# Point mutations in a minibinder designed against a BolA-like protein

The target was a eukaryotic BolA-like protein with the sequence: MESTGGPVAETIQRKIRTGAEPQHLEIVNESYMHNVPKGSETHFRVVVVSKKFEGMPLIKRHKLIYGLLEEELASGVHALAIEAKTPAQWESSDQTPKTSPACRGGFGK

The starting design was a 75-residue minibinder with the sequence: SLEKLEEIVKKIMKKLMSEEEAREIVSQAFKEEDLDEYFDDVYEFVKHKNPDVSDEKLREYVELMKIYFKLKKAQ

The predicted pose of the binder on its target:
């Protein structure tokens, strides 16, 4: 059980699983790196590996994910860093998700 | 000059995204017929990745990118 998420992270996971049908999905709440209250769900990093991205340019992959998460981005999610790859791209990479840039004055480590 | 604008745009892209992402965006920009629409989408992309950069500044950065590619493609 590696989910550290509350209800927003669970919603993000469900919506991405349904809409992008990923072979691999990672969701990391990075809010602790920012000057926000403890327990906030405002900053996320996601890795989405899906065959649906084959033939799809980078920006369109991101638009697909933004469209799935429109409600979350309009309400509480302030930042969303996406790594959107095909399975072939994922296999040829180091498979290490990149950390989002930290804000100054974040609460956590 | 176009050379100066190119240098500025390269620095902007290095600030806002990874090198791999920058290469993909550059490659696609040369293929796109509607650069206004494309760079509206690029704005959304950089906005969500760069929460510390103001909306005003991001729009300035993206506008410079768009101008550069419009000029480059007109050569």
């Amino acid at each position: 059980m590696e989910s550290t998420g509350g209800p927003v992270a669970e919603t993000i996971q469900r919506k991405i699983r349904t809409g992008a049908e990923p072979q691999h999905l990672e969701i990391v709440n990075e809010s602790y790196m920012h000057n926000v209250p403890k327990g906030s769900e405002t900053h996320f990093r996601v890795v989405v590996v899906s065959k649906k991205f084959e033939g799809m340019p980078l920006i369109k992959r991101h638009k697909l994910i933004y469209g799935l998460l429109e409600e979350e981005l309009a309400s509480g999610v302030h930042a969303l860093a996406i790594e959107a790859k095909t399975p072939a791209q994922w296999e040829s990479s180091d498979q290490t998700p990149k950390t989002s840039p930290a804000c100054r004055g974040g609460f956590g480590k | 000059s176009l050379e100066k604008l190119e240098e500025i745009v390269k620095k902007i892209m290095k600030k806002l995204m990874s090198e791999e992402e920058a290469r993909e965006i550059v490659s696609q920009a040369f293929k796109e017929e509607d650069l206004d629409e494309y760079f509206d989408d690029v704005y959304e992309f950089v906005k969500h990745k760069n929460p510390d950069v103001s909306d005003e500044k991001l729009r300035e950065y993206v506008e410079l990118m768009k101008i550069y590619f419009k000029l480059k493609k007109a050569q």

All structures and outcomes described here were computational predictions, and none was tested by experiment.

1. The variant with asparagine in place of Asp41, in the binder's third helix, was seemingly a weaker binder than the starting design when modelled with the target. Asp41 had rested against the target's Ile59 and Lys63 and formed a salt bridge with the lysine. Asparagine, similar in size but neutral, touched both residues without forming the bridge, which suggested that the negative charge mattered.

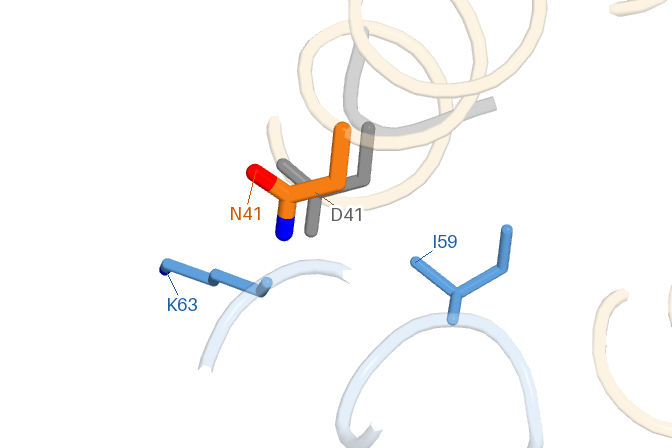
Asparagine (orange) in place of the binder's Asp41 (gray), with target residues Ile59 and Lys63 in blue. These views use one predicted model apiece and draw its polar contacts as dashes; the text follows the consensus of the predictions, so the two can differ.

2. Lysine in place of Phe45, also in the third helix, left the design a far weaker binder in the prediction. The phenylalanine ring had lain against Leu58, Ile59 and His62 of the target. The variant could not be placed reliably, so its contacts were unknown, but burying a positive charge in this largely nonpolar patch was probably costly.

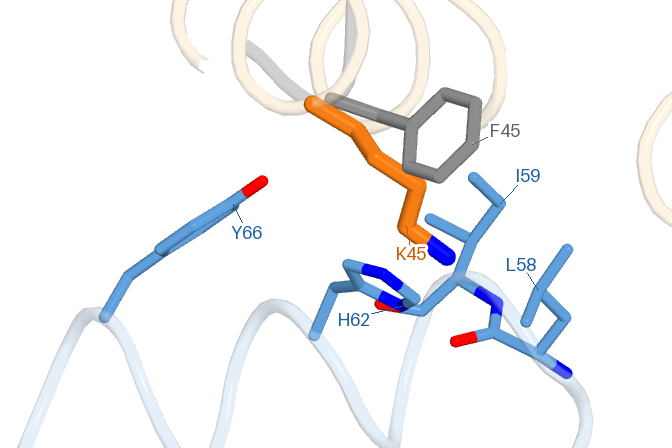
Lysine in place of the binder's Phe45, overlaid on the earlier design's pose, with target residues Leu58, Ile59, His62 and Tyr66.

3. With the starting design as the baseline, aspartate in place of Glu24, in the binder's second helix, raised predicted affinity. Both acids touched the target's Leu58, but aspartate also hydrogen-bonded to its backbone, perhaps because the shorter side chain held the carboxylate at a suitable distance. The binder's Ile25 gained contact with Leu58 too, while its His48 lost a backbone-to-backbone hydrogen bond with the target's Leu80. The mutation was carried forward.

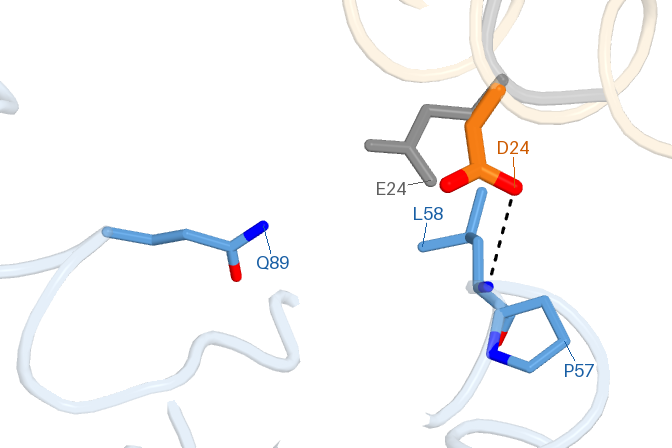
Aspartate in place of the binder's Glu24, with target residues Pro57, Leu58 and Gln89.

4. The model's output for lysine in place of His48, in the binder's third helix, indicated severely impaired binding relative to the best design so far. Lysine met the target's Tyr66 and Leu73, as histidine had, but the binder shifted and its Ile25 parted from the target's Leu58. A flexible, charged chain apparently could not seat this helix as the compact ring had.

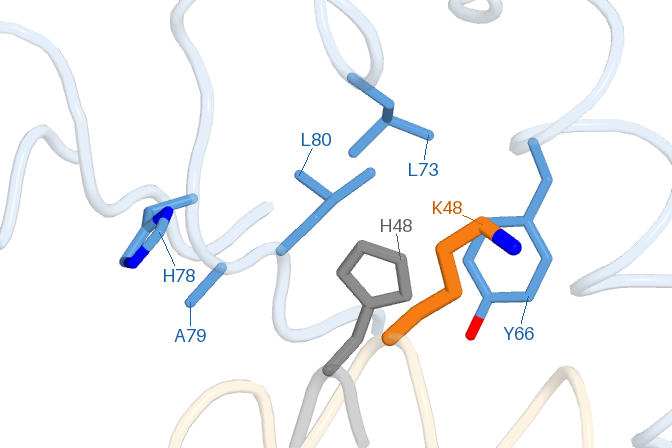
Lysine in place of the binder's His48, with target residues Tyr66, Leu73 and Leu80.

5. When isoleucine was put in place of the binder's newly acquired Asp24, predicted binding went down sharply. Isoleucine still touched the target's Leu58, but its hydrocarbon side chain could not hydrogen-bond to the backbone there. The binder moved, separating its Ile25 and Gln28 from the target's Leu58 and Pro57, respectively, although its His48 regained the backbone bond to the target's Leu80. Position 24 thus seemed to serve as a polar anchor.

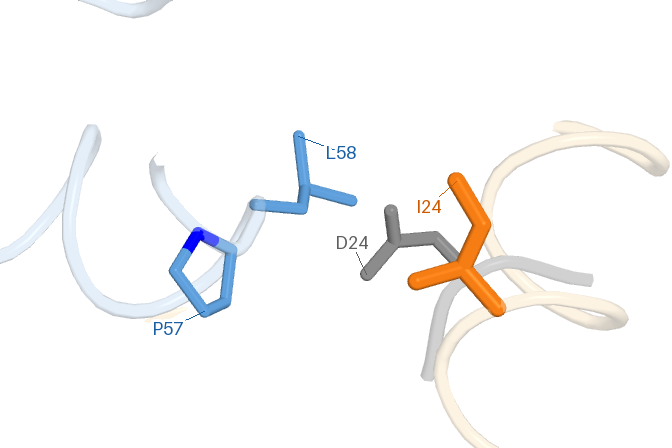
Isoleucine in place of the binder's Asp24, with target residues Pro57 and Leu58.

6. Modelled in complex with the target, the variant with asparagine in place of Lys49, at the end of the binder's third helix, appeared to bind more strongly. Lysine had made no lasting contact with the target, whereas asparagine settled against Ala81 in a target strand. The short, neutral amide may have fitted beside the strand more easily than a long, charged chain. This mutation was retained alongside Asp24.

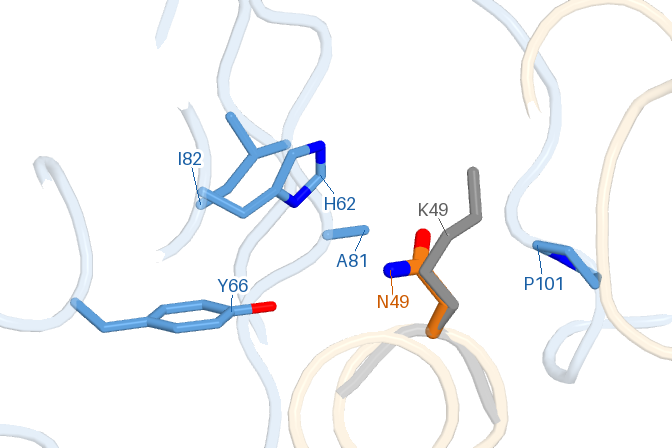
Asparagine in place of the binder's Lys49, with target residues His62, Tyr66, Ala81 and Ile82.

7. Leucine in place of Asp41 left the binder with weaker predicted binding than the best design so far. Leucine preserved the contacts with the target's Ile59 and Lys63 but gave up the salt bridge to the lysine. A polar and a nonpolar replacement had now both fallen short, strengthening the inference that charge was the useful feature here.

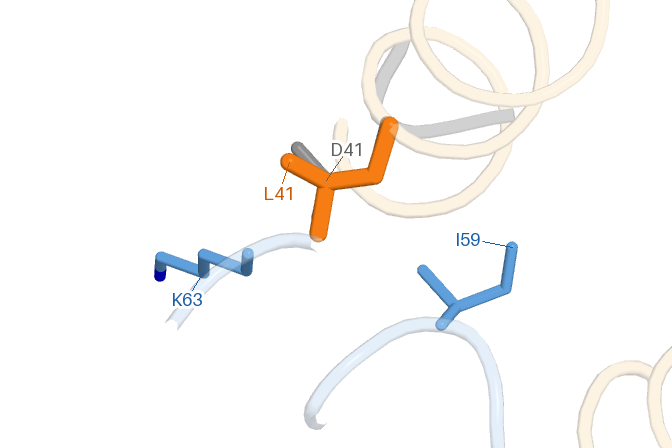
Leucine in place of the binder's Asp41, with target residues Ile59 and Lys63.

8. Against the best design so far, glutamate in place of Asn50, in the loop after the binder's third helix, lowered computed affinity. Neither residue engaged the target consistently, but a hydrogen bond that by now joined the binder's Asp52 to the target's His34 disappeared. The effect was probably indirect, with the added negative charge altering how the loop presented Asp52.

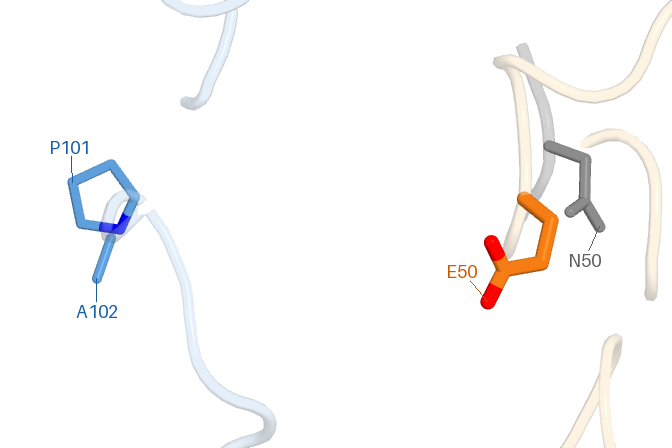
Glutamate in place of the binder's Asn50, with target residues Pro101 and Ala102.

9. For alanine in place of the binder's His48, the model predicted greatly impaired binding. In the best design so far, histidine lay against the target's Tyr66 and Leu80 and hydrogen-bonded to the Leu80 backbone. Alanine kept only the Tyr66 contact, and the bond from the binder's Asp52 to the target's His34 was also lost. Together with the lysine variant, this suggested that the site depended on histidine's particular shape and polarity.

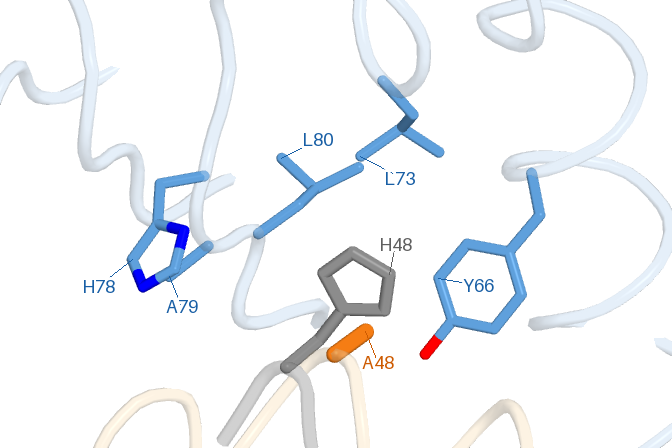
Alanine in place of the binder's His48, with target residues Tyr66, Leu73 and Leu80.

10. With phenylalanine in place of Glu21, in the binder's second helix, modelled binding went down. Glutamate had touched only Leu58 of the target, while the ring also reached Ile59 and His62. The binder shifted, however: its Glu20 met the target's Leu58, its Ile25 and Phe45 left that residue, and its Asp41 no longer rested on the target's Ile59. The new ring appeared to compete for a surface that other binder residues already covered.

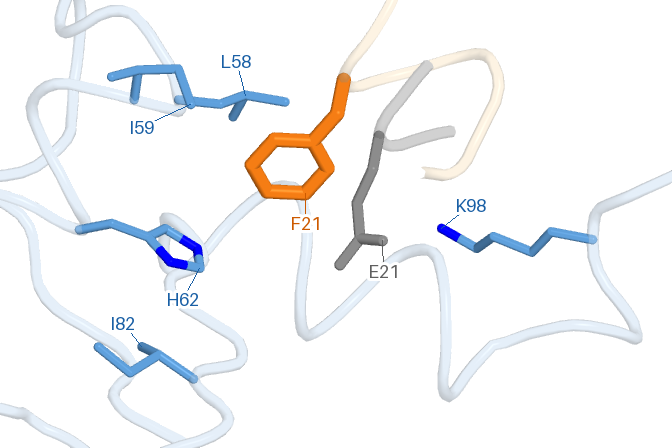
Phenylalanine in place of the binder's Glu21, with target residues Leu58, Ile59 and His62.

11. The variant with histidine in place of Ile25, in the binder's second helix, was seemingly a much weaker binder in the modelled complex. Isoleucine had nestled against the target's Leu58 and Ile59, whereas histidine found no stable partner. The binder's Phe45 also lost the target's Leu58, and its His48 lost the hydrogen bond to the target's Leu80. A polar ring was presumably a poor match for two aliphatic side chains.

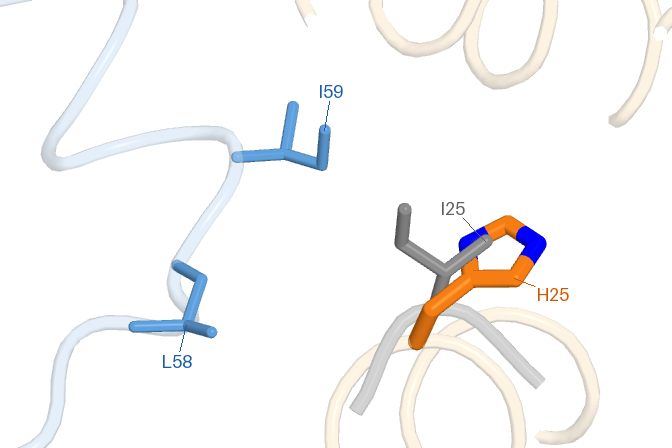
Histidine in place of the binder's Ile25, with target residues Leu58 and Ile59.

12. Tryptophan in place of Phe45 left the binder with far weaker predicted binding. It maintained the contacts with the target's Leu58, Ile59 and His62 and even added a hydrogen bond to His62, so the contacts did not explain the result. One possibility was that the larger indole ring fitted only with strain.

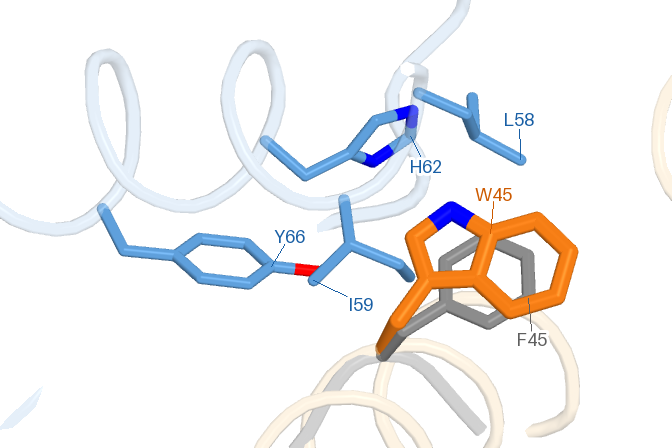
Tryptophan in place of the binder's Phe45, with target residues Leu58, Ile59, His62 and Tyr66.

13. Relative to the best design so far, valine in place of the binder's Phe45 greatly lowered predicted affinity. Valine stayed on the target's Ile59 and His62 and exchanged Leu58 for Tyr66. Further along the helix, the binder's His48 and Asn49 lost their hold on the target's Leu80 and Ala81, respectively. Valine is short and branches close to the backbone, which suits helices poorly and may have disturbed the fit against the target strand.

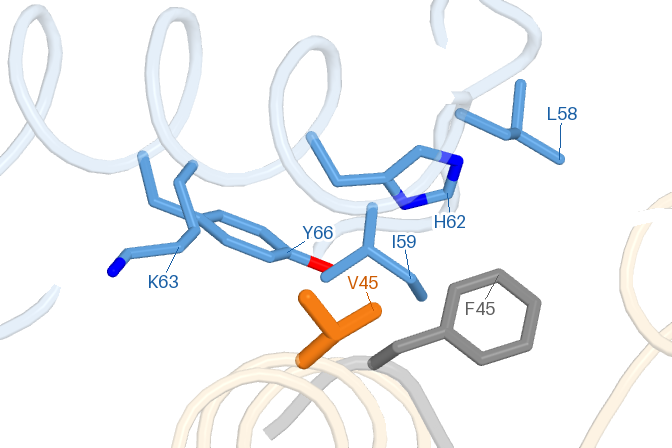
Valine in place of the binder's Phe45, with target residues Leu58, Ile59, His62 and Tyr66.

14. The prediction for asparagine in place of the binder's Phe45 was impaired binding. On the target, asparagine lost Leu58, kept Ile59 and His62, and formed hydrogen bonds with His62 and Tyr66. The binder's Glu20 and Glu21 gained contacts with the target's Leu58 and His62, respectively. However, its Ile25 parted from Leu58, its Asp41 from Ile59, and its His48 no longer bonded to the target's Leu80 backbone. The new polar interactions seemed to repay only part of the lost nonpolar packing.

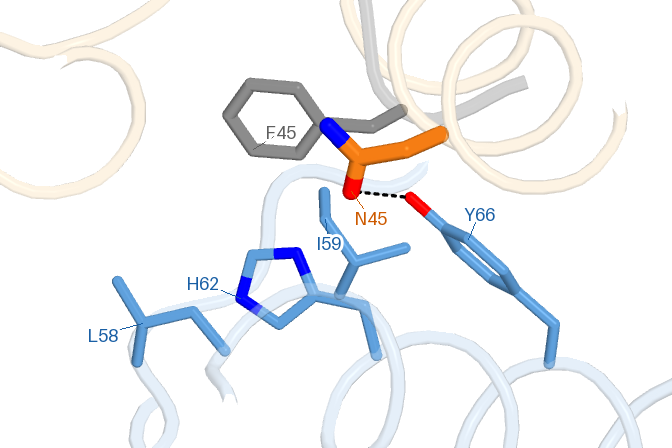
Asparagine in place of the binder's Phe45, with target residues Leu58, Ile59, His62 and Tyr66.

15. When methionine was put in place of the binder's Phe45, predicted binding went up. Methionine lay against the target's Ile59 and His62 but no longer reached Leu58. The binder's Glu44 gained contact with the target's Tyr66, while its Ile25 lost contact with Ile59. These exchanges did not clearly account for the gain, though an unbranched, flexible, nonpolar chain may have followed the surface better than a rigid ring. The mutation was kept.

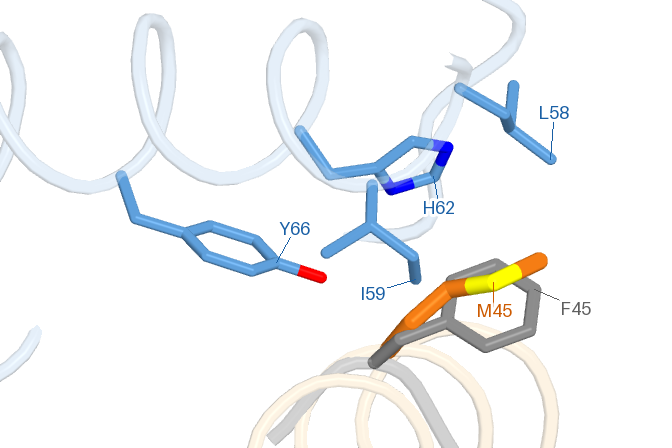
Methionine in place of the binder's Phe45, with target residues Leu58, Ile59, His62 and Tyr66.

16. The variant with proline in place of the binder's Glu21, modelled with the target, appeared to bind far more weakly than the best design so far. Glutamate had rested on the target's Leu58, but no dependable arrangement of the complex emerged for the variant. Proline restricts the backbone and lacks an amide hydrogen, so it may have distorted the second helix, which also carried Asp24 and Ile25.

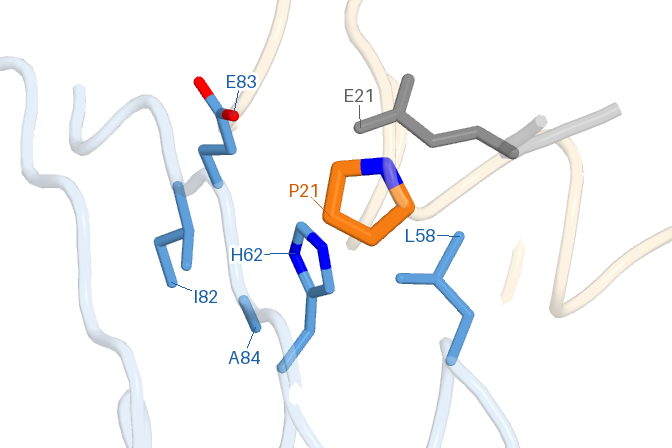
Proline in place of the binder's Glu21, overlaid on the earlier design's pose, with target residues Leu58, His62 and Ile82.

The best design overall was variant 15, which combined aspartate in place of Glu24, asparagine in place of Lys49 and methionine in place of Phe45. It was predicted to bind far better than the starting design, and its interface was modelled with confidence.

Its sequence was: SLEKLEEIVKKIMKKLMSEEEARDIVSQAFKEEDLDEYFDDVYEMVKHNNPDVSDEKLREYVELMKIYFKLKKAQ

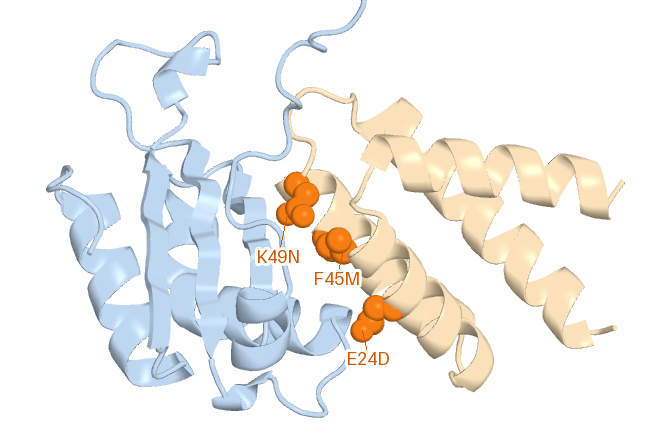
The whole final complex, with the target in pale blue, the binder in pale orange and the side chains that differed from the starting design as orange spheres.

Taken together, the predictions favored a binder that covered the target's Pro57, Leu58, Ile59 and His62 with closely fitting side chains. In the final design, the binder's Glu21, Asp24 and Ile25 gathered around Leu58, its Gln28 met Pro57, and its Tyr38, Asp41, Val42 and Met45 surrounded Ile59. Position 45 did best with flexible, nonpolar methionine, followed by phenylalanine, while position 25 preferred aliphatic isoleucine to histidine. Positions 28, 38 and 42 were never varied, so their preferences remained unknown.

Around this patch, the predictions favored specific polar residues on the binder: aspartate at position 24 to bond with the target's Leu58 backbone, and a negative charge at 41 to pair with its Lys63. Along the target strand, they favored histidine at 48, which touched Tyr66 and bonded to the Leu80 backbone, and asparagine at 49, which touched Ala81 and, in the final design, bonded to the Ile82 backbone.

The predictions argued against neutral replacements for the binder's Asp24 or Asp41, lysine or alanine at 48, and charged, polar, oversized or short branched residues at 45. They also disfavored phenylalanine or proline at 21, and glutamate at 50, near the link from the binder's Asp52 to the target's His34. Extra contacts at a mutated position did not by themselves ensure better predicted binding, particularly when established contacts were lost elsewhere.